Engineer: The target is an HTH cro/C1-type domain-containing protein from Alphaproteobacteria, possibly just one domain of it: MADLPDDWDDAPEFDATNSADPDAAGMLKVSRAVLGLTQQRLADLMDIPLATLRNWEQRRTVPDDAARTLITLLFRHPREVAAMLETDRAA

The starting nanobody is: QVQLVETGGGLVQAGGSLRLSCAASGNIFSGHSLGWYRQAPGKQRELVAAILSNGKTLYADSVQGRFTISRDNAKNAVYLQMNSLTPEDTAVYFCNAFDLGASPSSPSPLYWGQGTQVTVSS

Predicted complex (target, then binder):
């Protein structure tokens, strides 16, 4: 079962919906759950106000491009990004 | 390469139930977390539920108490039981496996399958 036929990947791809990252709220919630953090702890790690993080998770506001980039990195590599942020803060 | 295939969608009346299944190629489920997301036309894909490698579950506020995520590592499968459906649950549902605490040596690309359509009529 590990070896798929070579033509398995030839299926037509959908438009952008097959490659889209989730919304920022979803990415934040998953990242917090993976890291075992409260909203307060994640806000502290990201050096943002708690209210800002809560607003993003509730989809009341949308992060700017730079914040969304960080959130996306955190979602894709939660432990690695969190470790880098913790090291920087501990210095 | 990991490929994920969603099944179990369909048309259902409000108040009804559906059970979605997601099968994966390869043996990735025991080492990864799994998630269900949904996307309605014109909206961003949103988290519905996730089940982490340690068994912890989380849910979007809008589905808490109505949906249940589960996994069967022996079958390389993840499931979403959806009860008390409303028309607002209408969407294409996607599963994924995501890299959780992997060192740089075990990246897991984020892939979405074709999705499965769930339509809830009033």
């Amino acid at each position: 079962m590990a070896d798929l036929p070579d033509d398995w990947d030839d299926a037509p791809e959908f438009d952008a919906t097959n490659s889209a990252d989730p919304d920022a709220a979803g990415m934040l919630k998953v990242s917090r759950a993976v890291l075992g953090l409260t909203q307060q702890r994640l806000a502290d790690l990201m050096d943002i106000p708690l209210a800002t993080l809560r607003n993003w998770e509730q989809r009341r506001t949308v992060p700017d491009d730079a914040a969304r980039t960080l959130i996306t990195l955190l979602f894709r590599h939660p432990r690695e990004v969190a470790a880098m942020l913790e090291t920087d803060r501990a210095a | 390469q990991v490929q994920l295939v969603e099944t179990g969608g369909g048309l259902v009346q409000a108040g009804g139930s559906l059970r979605l299944s997601c099968a994966a190629s390869g043996n990735i489920f025991s080492g990864h977390s799994l998630g269900w997301y949904r996307q309605a036309p014109g909206k961003q894909r949103e988290l519905v539920a996730a089940i982490l490698s340690n068994g912890k579950t989380l849910y979007a506020d809008s589905v808490q108490g109505r949906f249940t995520i589960s996994r069967d590592n022996a079958k390389n499968a993840v499931y979403l039981q959806m009860n008390s459906l409303t028309p607002e649950d209408t969407a294409v549902y996607f599963c994924n496996a995501f890299d959780l605490g992997a060192s740089p040596s075990s990246p897991s690309p984020l892939y979405w399958g074709q999705g499965t359509q769930v339509t809830v009529s009033s």

How does it sit?

Analyst: Every structure and binding outcome here is computed, not measured. Numbering runs sequentially along each chain, with no antibody scheme. The binder's framework residues Y37, Q44, R45 and W112 meet the target's T17 to D23 stretch. Binder L47, L52, L58 and F98 cover a helix bearing target G26, K29, V30, A33 and V34. In CDR3, L100 rests on target V34, P104 on E80 and L110 on F75.

Engineer: The first trial is L52M. True or false: it binds less tightly than the start.

Analyst: True, as predicted. This CDR2 leucine lies against target A33 and V34, and methionine gives no reliable pose. That small hydrophobic patch may prefer leucine's branched shape.

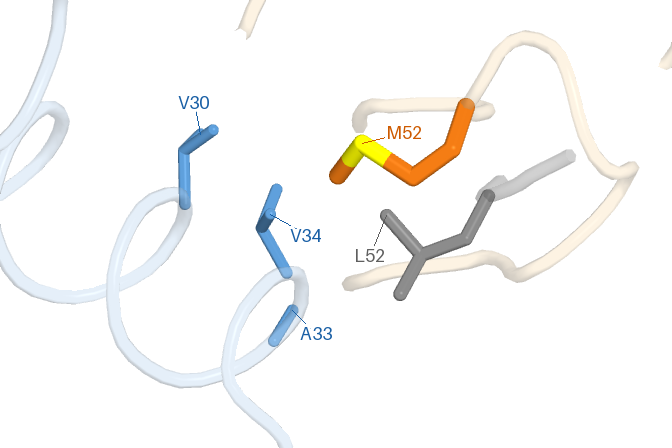
L52M is shown near target V30, A33 and V34, with the old side chain gray, the new one orange and target residues blue. Dashes in these pictures mark polar contacts in a single prediction; the text counts only contacts that most of the models share.

Engineer: Suppose someone swaps in K56G. Is that an upgrade?

Analyst: No, a predicted downgrade, with no dependable placement. The CDR2 lysine only grazes target A33, so its contacts explain little. Glycine might loosen the loop.

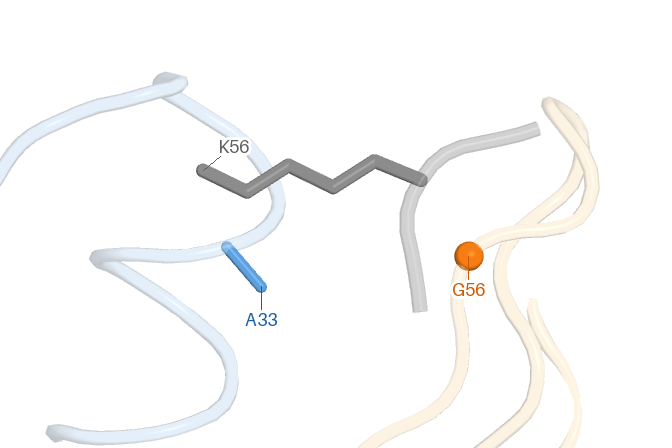
K56G is shown beside target A33.

Engineer: Would L100F/G101A/S103A bind less well than the working design?

Analyst: No, about as well in the prediction, so it isn't adopted. In CDR3, phenylalanine keeps leucine's contact with target V34 and adds V30, F75 and P78, but binder F98 loses V30, perhaps offsetting that. The alanines skim target R79 and E80, as their predecessors do.

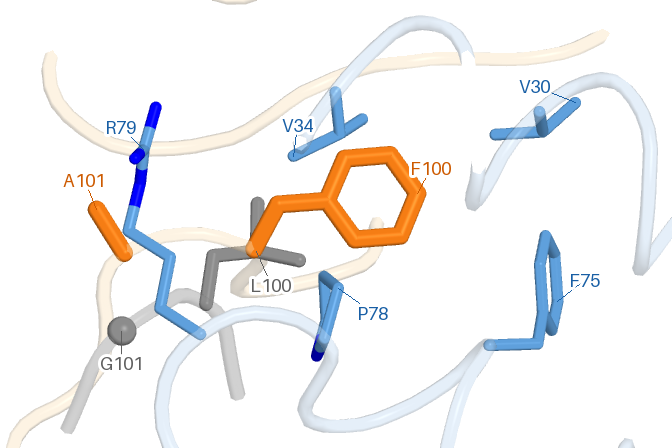
L100F and G101A are shown with target V30, V34, F75, P78 and R79.

Engineer: L58P/D99E: keep or toss?

Analyst: Toss; predicted binding worsens. L58 in CDR2 sits on target A33, while D99 in CDR3 brushes R76 and P78. The variant's position is uncertain. Proline may distort the backbone, but the two substitutions can't be separated.

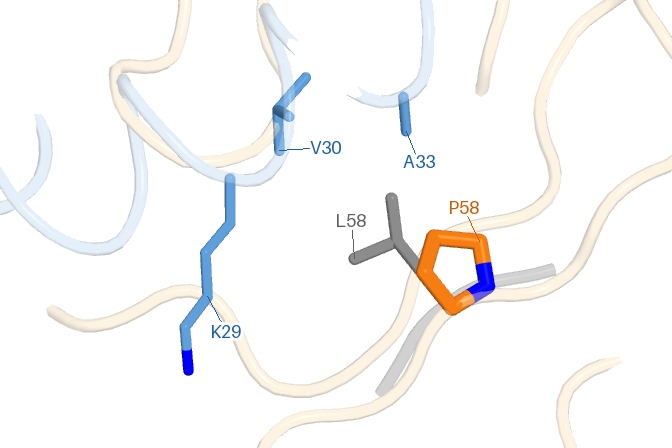
L58P is overlaid on the earlier pose, near target K29, V30 and A33.

Engineer: Does binding survive L100K intact?

Analyst: No, it is predicted to weaken, and no convincing complex emerges. A charged side chain probably suits target V34 poorly compared with greasy leucine.

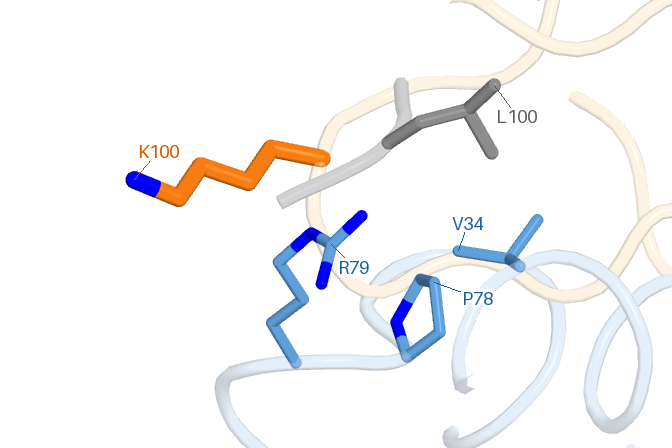
L100K is overlaid on the earlier pose, near target V34, P78 and R79.

Engineer: Would you keep K56S/D99H/P104D or drop it?

Analyst: Drop it; modelled binding suffers and the pose is unresolved. K56 and D99 touch the target only lightly, whereas P104 leans on its E80. Aspartate could repel that glutamate, though any of the three may be responsible.

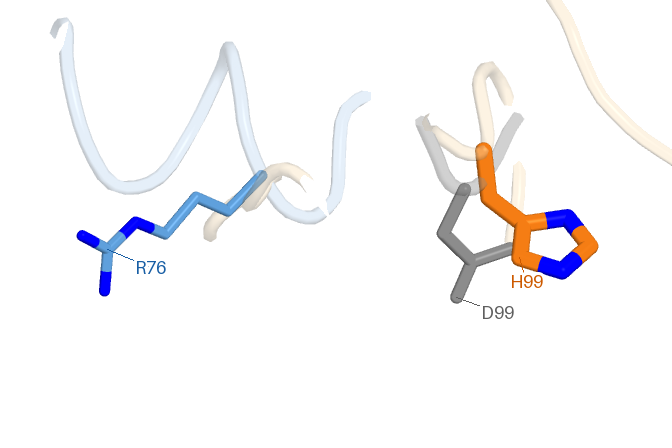
D99H is overlaid on the earlier pose, beside target R76.

Engineer: True or false: F98V/D99L/S103N binds less tightly than the working design.

Analyst: True, by prediction, with no trustworthy pose. Of these CDR3 residues, only F98 makes firm contact, with target V30. Valine may be too short to replace the ring, but that isn't tested alone.

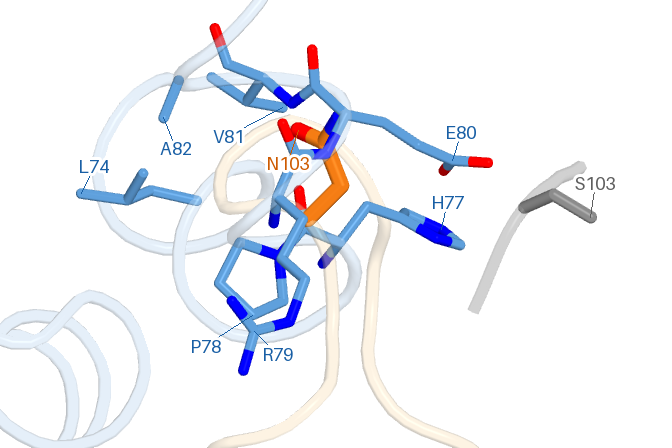
S103N is overlaid on the earlier pose, near target L74 and H77 through A82.

Engineer: Is G101Q an upgrade?

Analyst: No, more of a wash in the model, so the working design stands. Glycine grazes target R79, and glutamine finds no lasting partner. The binder shifts: its D61 gains a salt bridge to target K29, and its F98 trades V30 for R76.

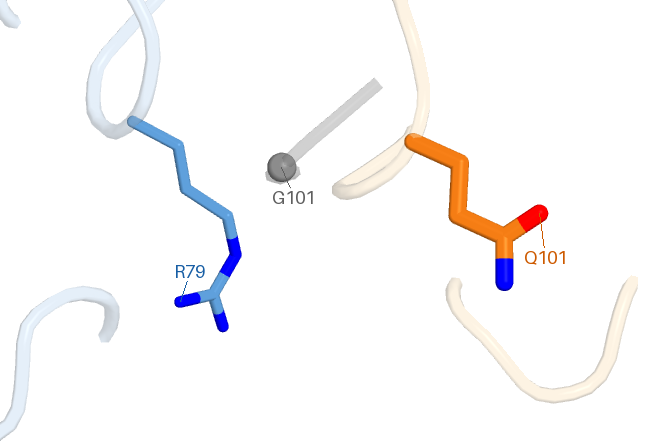
G101Q is shown beside target R79.

Engineer: Would L58V bind less well?

Analyst: No, it is predicted to bind better, and it becomes the working design. Leucine lies on target A33, whereas valine meets K29. Binder L47 gains a backbone hydrogen bond to target D23, and binder E46 settles against D23 despite their like charges. The shorter side chain may let the framework seat closer.

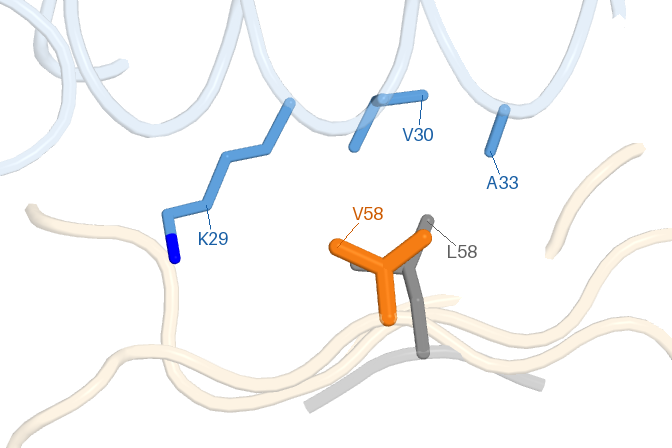
L58V is shown with target K29, V30 and A33.

Engineer: L52Y/A102R/P104Y: keep or toss?

Analyst: Toss; predicted binding worsens sharply, leaving no credible pose. Tyrosines replace L52 on target A33 and V34 and P104 on E80, while arginine replaces an alanine grazing H77. Crowding is plausible, since all three are bulkier.

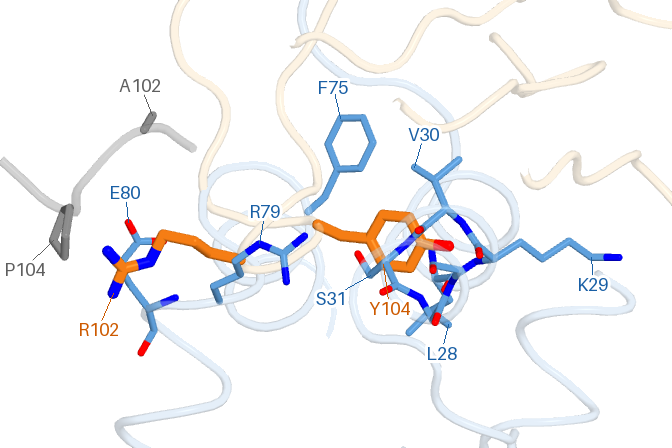
P104Y and A102R are overlaid on the earlier pose, with target L28 through A33, F75, R79 and E80.

Engineer: Does binding survive V58S/G101L intact?

Analyst: No, it weakens greatly in the prediction, and the placement is unreliable. Serine removes valine's nonpolar surface from target K29, and leucine adds bulk where glycine has no stable contact. Either could matter.

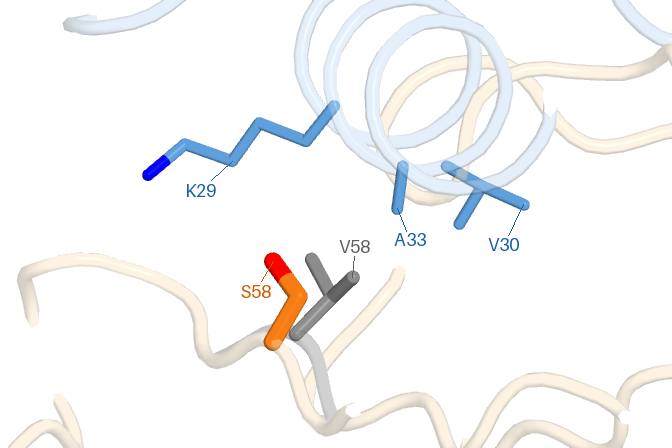
V58S is overlaid on the earlier pose, near target K29, V30 and A33.

Engineer: Keep G31T/S108G or drop it?

Analyst: Either way; predicted binding hardly shifts, and it isn't carried forward. Position 31 in CDR1 stays clear of the target, and position 108 in CDR3 loses a faint touch on R76. Binder F98 leaves target F75 and W112 loses its hydrogen bond to A20, possibly balanced by the end of the E46 repulsion with target D23.

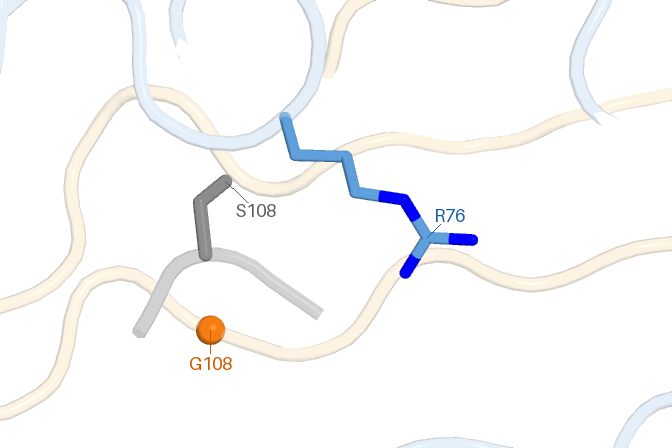
S108G is shown beside target R76.

Engineer: True or false: L100P/P104I binds less tightly than the working design.

Analyst: False; it is predicted to bind far more tightly, and both substitutions stay. P100 keeps target V34 and adds P78. Where P104 meets only target E80, isoleucine also reaches H77 and M84, and its backbone hydrogen-bonds to E80. Binder S103 bonds to E80 too, and W112 gains packing on target P22, though Y59 loses a backbone bond to K29 and F98 loses V30. Proline may brace the loop while isoleucine supplies hydrophobic reach and a backbone NH, but neither can be credited alone.

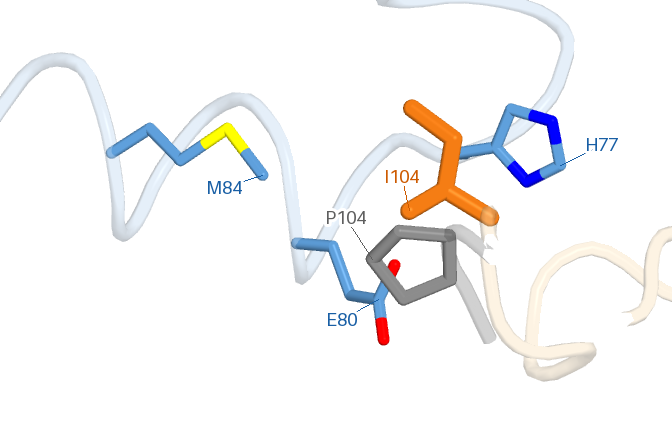
P104I is shown with target H77, E80 and M84.

Engineer: Suppose S33V/G101S/P109A goes in. An upgrade?

Analyst: Yes, a predicted upgrade, and all three join the working design. S101 hydrogen-bonds to target R79, which glycine only brushes. In CDR1, V33 lightly touches target V34 as well as V30, and in CDR3, A109 newly grazes R76 and H77. Binder F98 gains V30 and P78, and P100 forms a backbone-to-backbone bond with R79. CDR3 seems better seated, though the credit is shared.

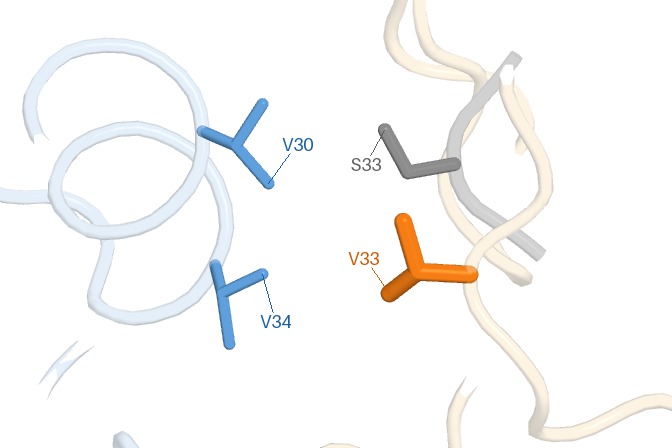
S33V is shown with target V30 and V34.

Engineer: Would V58Y/F98I bind less well?

Analyst: Yes, far less well in the prediction. Tyrosine meets target A33 instead of K29, and isoleucine keeps only F75 of phenylalanine's V30, F75 and P78. Binder V33 gains packing on target V34, but L47 loses its bond to D23, K56 its contact with A33, and D61 its salt bridge to K29. Added bulk at 58, the missing ring at 98, or both may unseat the binder.

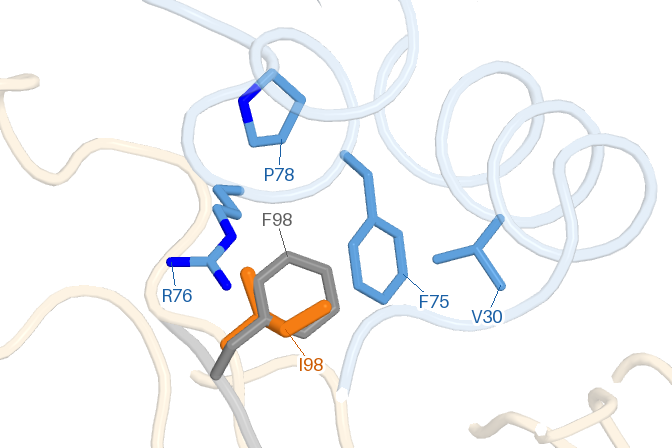
F98I is shown with target V30, F75, R76 and P78.

Engineer: L52N/D99T: keep or toss?

Analyst: Toss; predicted binding worsens steeply, with no settled pose. Polar asparagine probably suits target A33 and V34 poorly, though losing D99, which grazes target R76, may contribute.

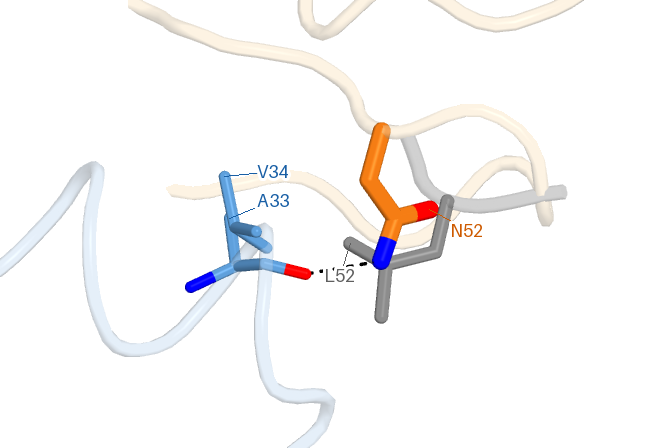
L52N is shown with target A33 and V34.

Engineer: Which design is best overall?

Analyst: The one carrying S33V/L58V/L100P/G101S/P104I/P109A, predicted to bind far better than the start, with a confidently modelled interface: QVQLVETGGGLVQAGGSLRLSCAASGNIFSGHVLGWYRQAPGKQRELVAAILSNGKTVYADSVQGRFTISRDNAKNAVYLQMNSLTPEDTAVYFCNAFDPSASISSPSALYWGQGTQVTVSS

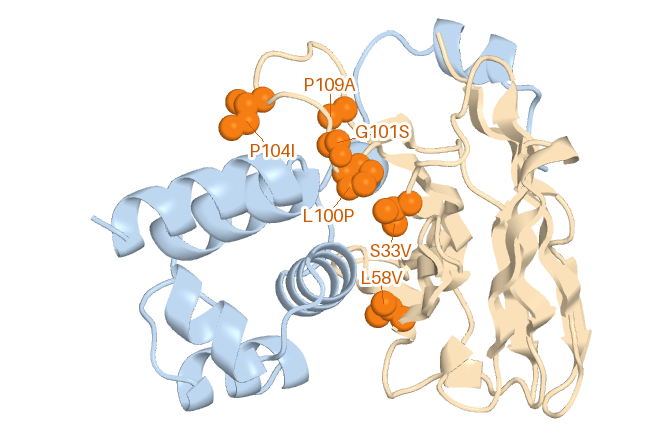
The whole final complex is shown with the target pale blue, the binder pale orange and side chains that differ from the start as orange spheres.

Engineer: So what does this target want?

Analyst: The predictions favor closely fitted nonpolar side chains along its K29 to V34 helix: binder L52 on A33 and V34, a compact V58 on K29, and aromatic F98 spanning V30, F75 and P78. In CDR3 they favor P100 paired with I104, covering target V34, P78 and the H77 to M84 surface, plus a small polar S101 at R79. The framework holds the target's T17 to D23 stretch, with salt bridges from binder D61 to K29 and E46 to R59.

They disfavor lysine at 100, glycine at 56 and methionine at 52. Every other variant replacing L52, F98 or D99, or putting proline, serine or tyrosine at 58, also fares worse in the predictions, but those substitutions come in combinations, so each warning is less certain.